How does a binder cover a greasy patch while also satisfying the charges at its edge? That is the problem posed by this STAS domain-containing protein from Planctomycetaceae. The site offers a phenylalanine, a proline and several helical alanines, with a pair of glutamates and an arginine nearby.

The target sequence is: MVENLEIFEVEVSAPNLVVVPQGSTLQFLYSNVQTESNKVLRLFDAPEIKNVIIDLSKVDYLDSIIIGSIIRLLQRARQTGGQAVFCNACENMQNILKCIKVGSLWPLFETREEAIAAINAN

The binder, a nanobody, starts as: QLQLVESGGGLVQAGGSMRLSCAASGFSKVYKYGWHRQAPGKQRELVAKIVADSTYYDDSVKGRFTISRDNTKNTVYLQMNSLKVEDTAVYYCAAYTLGLYPTEEYWGQGTQVTVSS

Predicted structure:
Amino acid sequence: MVENLEIFEVEVSAPNLVVVPQGSTLQFLYSNVQTESNKVLRLFDAPEIKNVIIDLSKVDYLDSIIIGSIIRLLQRARQTGGQAVFCNACENMQNILKCIKVGSLWPLFETREEAIAAINAN
Amino acid sequence: QLQLVESGGGLVQAGGSMRLSCAASGFSKVYKYGWHRQAPGKQRELVAKIVADSTYYDDSVKGRFTISRDNTKNTVYLQMNSLKVEDTAVYYCAAYTLGLYPTEEYWGQGTQVTVSS
């Protein structure tokens, strides 16, 4: 388990890493965002971790700094041959993801269960 | 060619049972199947869906209908028990190969279910 995380909750269920952002930068110091993002990225050093699932159930908005950190995680999973997806986005978050075209690069699923099922279907 | 073919519909008396089948051919990665229905003059509505081993049912059919699948045959079933006149509709099978965004969904042509009193 990863300790001292406030910005991201992390759930490890190999081969899946579930990352749950807790809020925007206004709630957290910028340096803490980079520190926590790096801690989560290091979980991909473990060979049993292949996929990342970004679970947006706790947020209805994310700023560009948090989104940037999430994109680093999604890219890391792809670089190691894994899958990277979003789930649990409320309507406002869905619109944000569509506006910045993130969903065309990484799919969005309605629920975490659907995201896992889609990963396993591949 | 990707194809969904429903079968098993027909006429049944209220209180009776019927099983619908949906044969999926040509699909390589389907993460979710659903059964929808459309009664005359109404919008198409979700009846049941299955994602891996998890199922969902509309409240109007919960306890009476069961969705299941056989991955070895690429077939999805809807077992309908204790049928009511208000269950009369065209039933459609749906398969989903992509998520909510982007989305990619496929539909069968439908099978008529008529419940007589």

Every structure and outcome here is a computed prediction, and no binding has been measured. Residues are numbered sequentially along each chain, without an antibody numbering scheme. Each variant is made from the best design so far, the baseline, and compared with it.

## Proline in CDR3

The binder's Pro102 only grazes target Gly103 and Pro107. What happens when p.Pro102Arg trades its ring for a long, charged side chain?

The modelled interaction gets much stronger, and this variant becomes the baseline. Arg102 itself merely brushes target Ser104 and Pro107, but the pose shifts. Binder Leu98 now rests against target Pro107, Phe109 and Ala118, while binder Leu100 leaves target Leu108 and binder Tyr31 loses its packing with target Glu114. Removing proline may free the loop to settle differently.

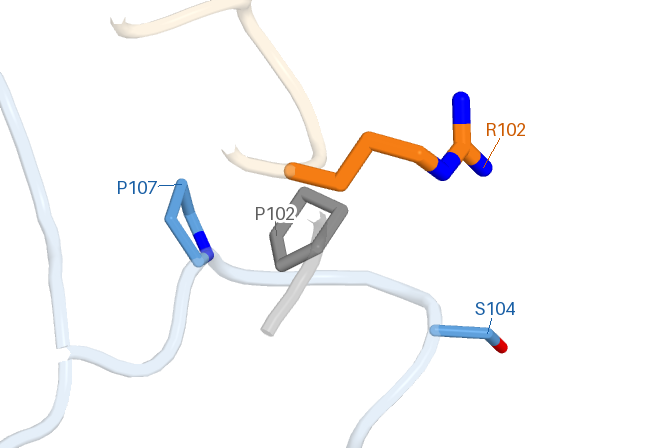
Close-up of p.Pro102Arg with the old binder laid onto the new pose, showing the old side chain in gray, the new in orange, and target Ser104 and Pro107 in blue. Throughout, dashed lines are the polar contacts of just the one model drawn; the text follows the consensus of the predictions, so the two can differ.

## Two tyrosines

Binder Tyr31 covers target Phe109, Ala117 and Ala118, and binder Tyr101 now lies against target Arg78 and Leu105. How do polar replacements fare in p.Tyr31Gln + p.Tyr101Arg?

They are predicted to be strongly deleterious, and no reliable pose emerges. Lost aromatic packing is a plausible cause, though either mutation could be responsible.

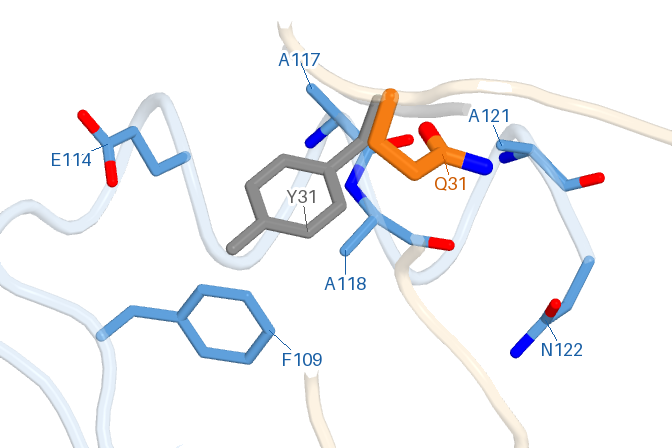
The p.Tyr31Gln mutation, laid onto the baseline pose, beside target Phe109, Ala117 and Ala118.

## Two valines

Binder Val30 skims target Ala121, while Val51 in CDR2 sits against target Glu113 and Glu114. What do the rings of p.Val30Tyr + p.Val51His do here?

The modelled interaction gets much weaker, leaving the binder's placement uncertain. One or both rings may need more room than the valines occupy.

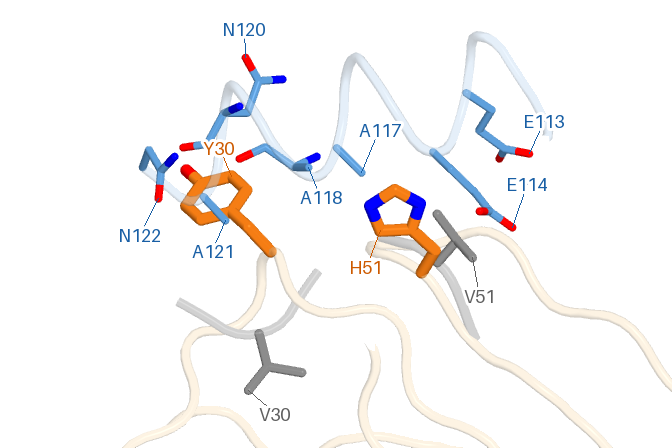
Both p.Val30Tyr and p.Val51His, overlaid on the baseline pose, with target Glu113, Glu114 and Ala121.

## Proline in CDR1

Return to binder Tyr31, over target Phe109, Ala117 and Ala118. What should we expect from p.Tyr31Pro alone?

This mutation is predicted to be highly deleterious, with no dependable pose. Position 31 evidently matters, but proline both removes the aromatic ring and constrains the backbone, so packing or loop shape could be at fault.

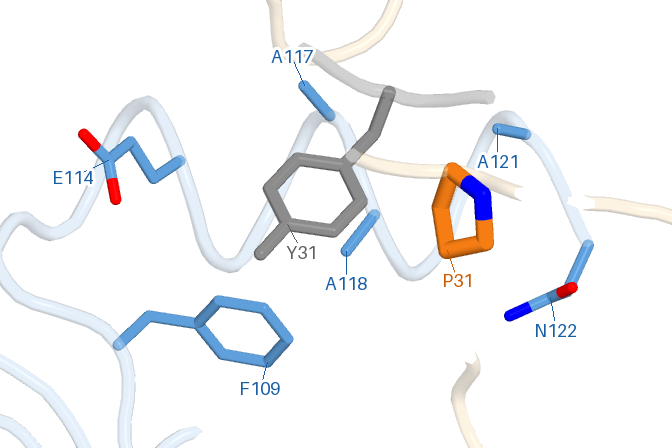
The p.Tyr31Pro mutation near target Phe109, Ala117 and Ala118.

## Two lysines

Binder Lys29 leans on target Ala121 and Asn122, and binder Lys32 packs against target Glu114 in a salt bridge. Where does p.Lys29Asn + p.Lys32Arg take us?

The pair is predicted to be neutral, so the baseline stays. Asn29 hydrogen-bonds to target Asn122, and Arg32 keeps the salt bridge. Preserving that charge pairing while exchanging some packing for a hydrogen bond may be an even trade.

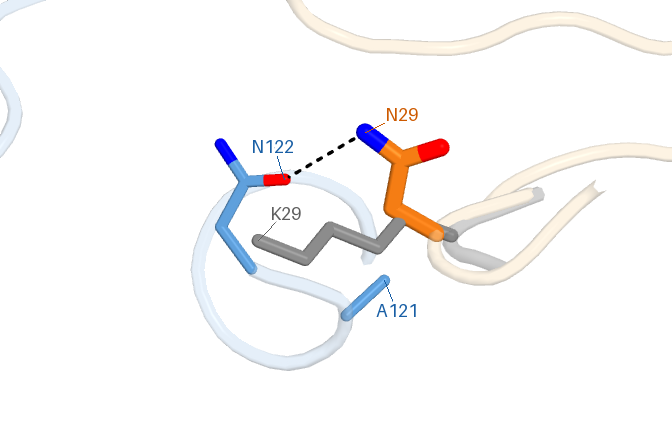
The p.Lys29Asn mutation beside target Ala121 and Asn122.

## An indole and an amide

Binder Tyr31 still covers target Phe109, Ala117 and Ala118, while binder Leu100 makes a backbone hydrogen bond to target Arg78. What follows from p.Tyr31Trp + p.Leu100Gln?

The modelled interaction is about unchanged, and neither mutation is kept. Trp31 meets target Phe109, Glu114 and Ala118, Gln100 retains the backbone bond, and binder Val51 loses its packing against target Glu113. Set beside the glutamine and proline variants, this suggests that position 31 suits an aromatic ring.

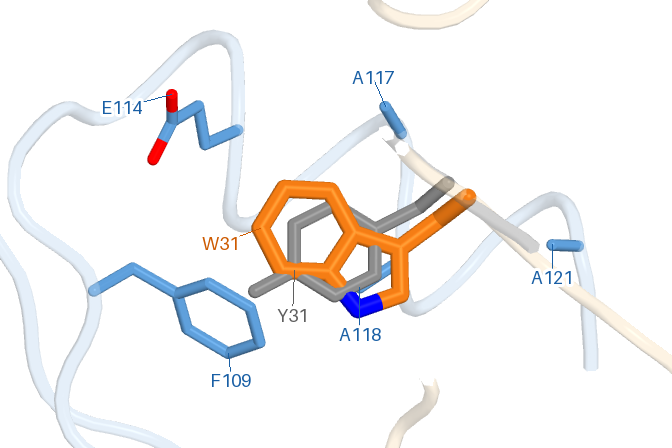
The p.Tyr31Trp mutation with target Phe109, Glu114 and Ala118.

## Hydrophobe for hydrophobe, base for base

Binder Leu98 nestles among target Pro107, Phe109 and Ala118, and binder Arg102 lightly touches target Ser104 and Pro107. How does p.Leu98Phe + p.Arg102Lys behave, keeping each chemical class?

It is predicted to be severely deleterious, and the complex has no convincing arrangement. A rigid ring may fit poorly where branched leucine sits, although the lysine cannot be cleared of blame.

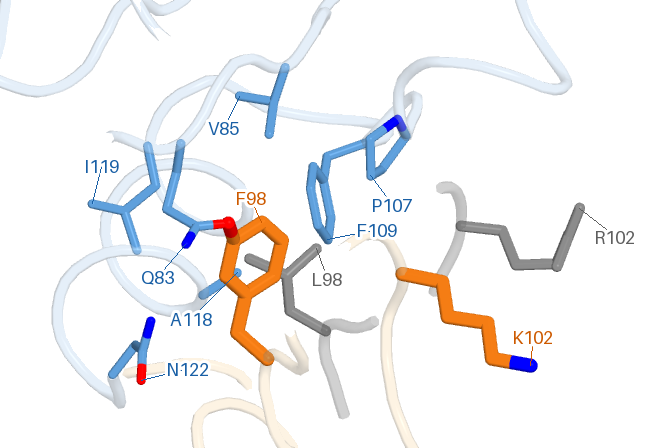
The p.Leu98Phe + p.Arg102Lys variant near target Pro107, Phe109 and Ala118.

## Positive charges in CDR2

Binder Val51 contacts target Glu113 and Glu114, and binder Ser54 hydrogen-bonds to that same Glu113. How do these acids receive p.Val51Arg + p.Ser54Lys?

The modelled interaction becomes far weaker, with no trustworthy pose. Opposite charges still need suitable geometry, and these long side chains may not fit where short ones already reach the target.

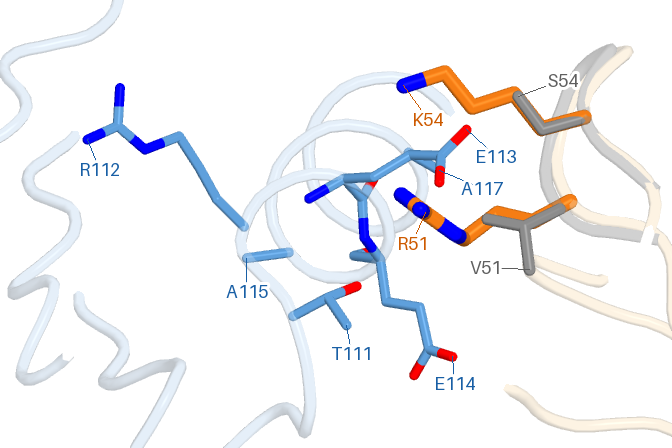
The p.Val51Arg + p.Ser54Lys variant, placed on the baseline pose, beside target Glu113 and Glu114.

## Charge in CDR3

Binder Leu100 bonds through its backbone to target Arg78, and binder Arg102 grazes target Ser104 and Pro107. What if p.Leu100Glu + p.Arg102Ile adds an acid and removes a base?

The change is predicted to be deleterious. Glu100 hardly reaches target Arg78 and the backbone bond is gone, while Ile102 settles against target Ser104. Losing that bond without gaining a salt bridge may explain the result, but so might losing the binder's arginine.

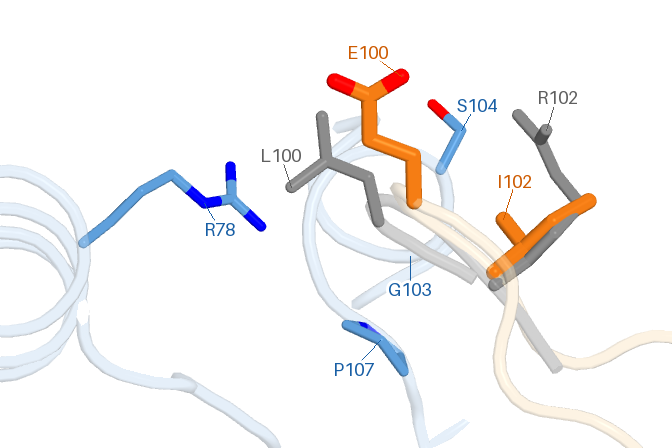
The p.Leu100Glu + p.Arg102Ile variant with target Arg78, Ser104 and Pro107.

## Beside the alanines

Binder Val30 and Ala52 make only glancing contact with target Ala121 and Ala117, respectively. What comes of p.Val30Asn + p.Ala52Val?

A much weaker modelled interaction results, and the binder cannot be placed reliably. Such faint contacts do not explain so large an effect; perhaps these residues help shape their loops.

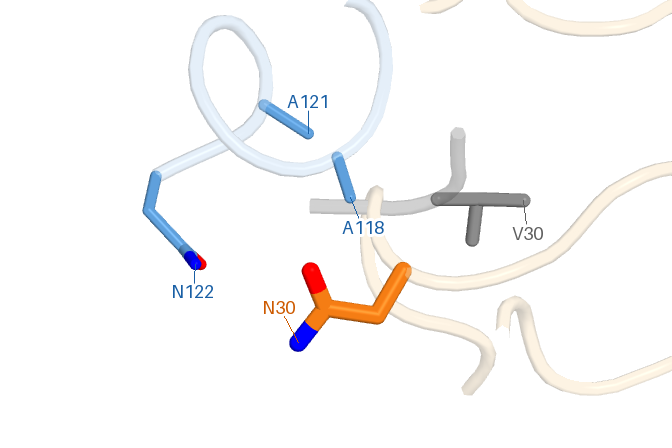
The p.Val30Asn mutation near target Ala118, Ala121 and Asn122.

## Serine at position 100

Consider binder Leu100 again, with its backbone bond to target Arg78. What does shrinking it through p.Leu100Ser do?

The mutation is predicted to be neutral and is not carried forward. Ser100 makes the same bond, suggesting that the backbone matters more here than the leucine side chain.

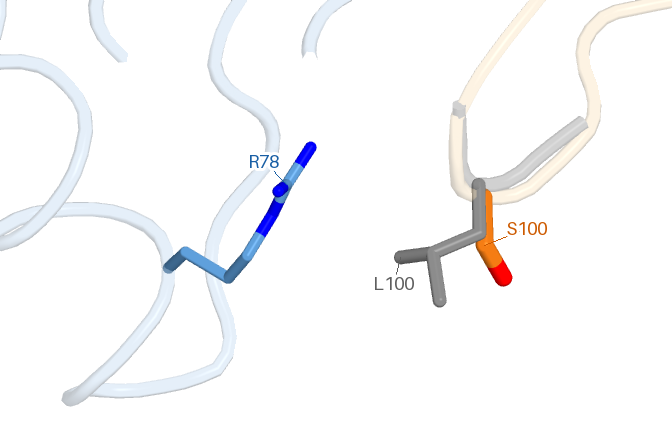
The p.Leu100Ser mutation beside target Arg78.

## Positions 29 and 100

Binder Lys29 rests on target Ala121 and Asn122, and binder Leu100 holds its bond to target Arg78. Which way does p.Lys29Trp + p.Leu100Gln go?

The modelled interaction gets far weaker. Yet Trp29 touches the same residues and Gln100 keeps the bond, so the contacts offer no explanation. Because Gln100 has appeared in a neutral variant, suspicion falls on the bulky tryptophan, though it is not tested alone.

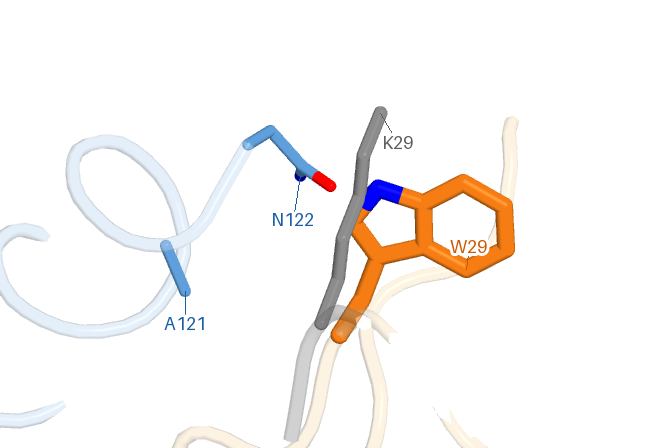
The p.Lys29Trp mutation with target Ala121 and Asn122.

## Branched side chains

Binder Val30 just reaches target Ala121, and Thr103 in CDR3 lies against target Phe109. What does the added hydrophobicity of p.Val30Ile + p.Thr103Val bring?

The predicted effect is neutral, and the baseline stands. Both new residues keep the old contacts. Binder Leu98 gains packing with target Gln83 and Ile119, as does binder Leu100 with target Arg78, while binder Val51 leaves target Glu113. Extra contacts apparently need not mean stronger predicted binding.

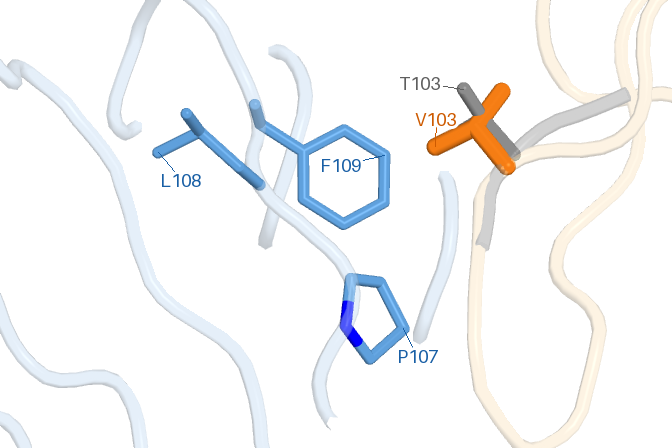
The p.Thr103Val mutation near target Pro107, Leu108 and Phe109.

## Familiar mutations, paired anew

Binder Lys29 still meets target Ala121 and Asn122, and binder Thr103 meets target Phe109. What happens with p.Lys29Asn + p.Thr103Val?

This pair is predicted to be beneficial, and both mutations join Arg102 in the new baseline. Asn29 hydrogen-bonds to target Asn122, and Val103 stays on target Phe109. Binder Leu98 adds target Gln83, Ile119 and Asn122, while binder Val51 loses target Glu113.

An amide plausibly suits the target's asparagine, and a methyl in place of a hydroxyl suits its phenyl ring. Still, each mutation has appeared in a neutral pair, so neither earns the credit alone.

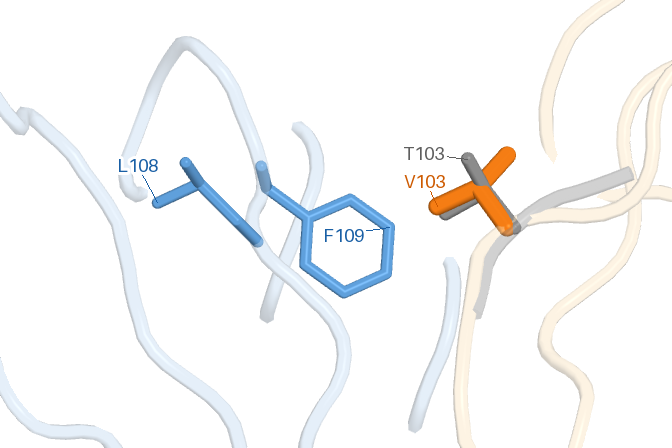
The p.Thr103Val mutation beside target Leu108 and Phe109.

## Methionine and glycine

Binder Tyr33 has no consistent contact with the target, and binder Arg102 only skims target Ser104 and Pro107. How does p.Tyr33Met + p.Arg102Gly turn out?

It is predicted to be strongly deleterious. Met33 likewise makes no lasting contact, and Gly102 brushes target Pro107. Elsewhere, binder Lys49 loses its salt bridge to target Glu114, and binder Leu98 loses target Gln83 and Asn122. The cause may be indirect, through altered support within the nanobody or a floppier CDR3.

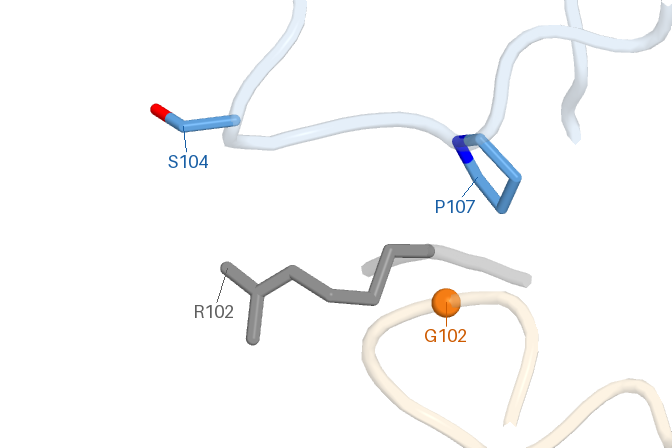
The p.Arg102Gly mutation with target Ser104 and Pro107.

## Neighbours in CDR1

Binder Val30 grazes target Ala121, and binder Tyr31 now spans target Phe109, Glu114, Ala117 and Ala118. What would you expect of p.Val30Gly + p.Tyr31Ile?

The modelled interaction weakens greatly, and no pose is credible. This fits an aromatic preference at position 31, although glycine could also loosen the loop.

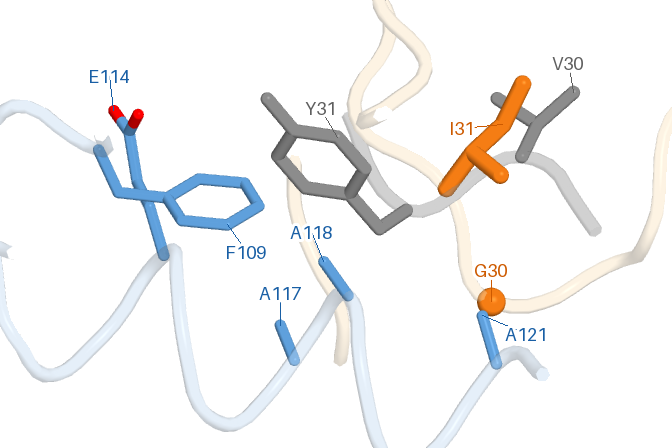
The p.Val30Gly + p.Tyr31Ile variant, overlaid on the baseline pose, with target Phe109, Glu114, Ala118 and Ala121.

## Positions 56 and 98

Binder Tyr56 has no persistent target contact, whereas binder Leu98 touches target Gln83, Pro107, Phe109, Ala118, Ile119 and Asn122. What does p.Tyr56Met + p.Leu98Asp do?

The variant is predicted to be highly deleterious, with its pose unresolved, and is set aside. Burying a carboxylate among largely nonpolar residues is probably costly, though Met56 may contribute.

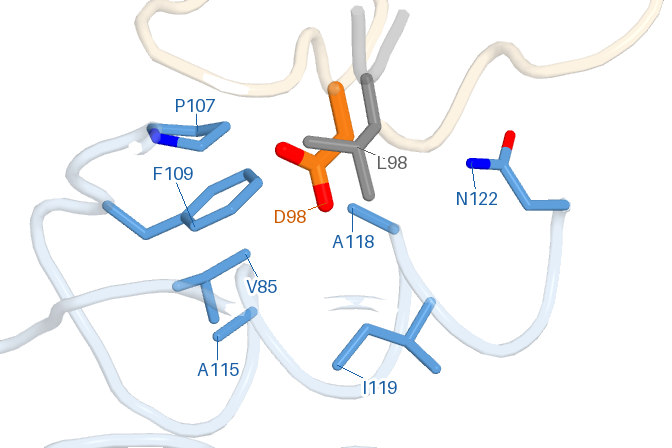
The p.Leu98Asp mutation, laid onto the baseline pose, among target Pro107, Phe109, Ala118 and Ile119.

## What does this target want?

The best design is p.Lys29Asn + p.Pro102Arg + p.Thr103Val, with a confidently predicted interface and a much stronger modelled interaction than the start.

Its sequence is: QLQLVESGGGLVQAGGSMRLSCAASGFSNVYKYGWHRQAPGKQRELVAKIVADSTYYDDSVKGRFTISRDNTKNTVYLQMNSLKVEDTAVYYCAAYTLGLYRVEEYWGQGTQVTVSS

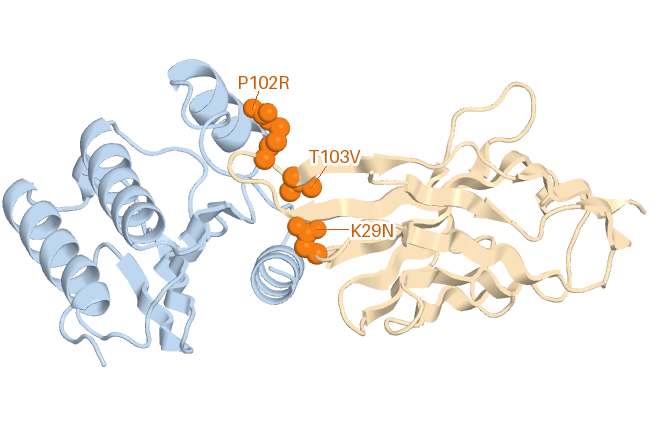
The final complex, with the target in pale blue, the binder in pale orange, and the side chains of p.Lys29Asn + p.Pro102Arg + p.Thr103Val as orange spheres.

The predictions favor a binder that surrounds target Phe109 with an aromatic ring at position 31, leucine at 98 and a small branched residue such as valine at 103. They also favor arginine over proline at binder position 102, perhaps for its effect on the loop's pose.

At the rim, they favor positive charges at binder positions 32 and 49 for target Glu114, compact Val51 beside them, and hydrogen bonds from binder Ser54 to target Glu113 and binder Asn29 to target Asn122. Binder Tyr101 lies against target Arg78 and Leu105, while position 100 accepts leucine or serine, both keeping the backbone bond to that arginine.

The predictions argue against proline at binder position 31. With less certainty, because the mutations come in pairs, they also discourage other nonaromatic residues there, a ring or an acid at 98, tryptophan at 29, long cations at 51 and 54, and drastic changes at positions such as 30, 33 and 52, which scarcely meet the target but may hold the loops in shape.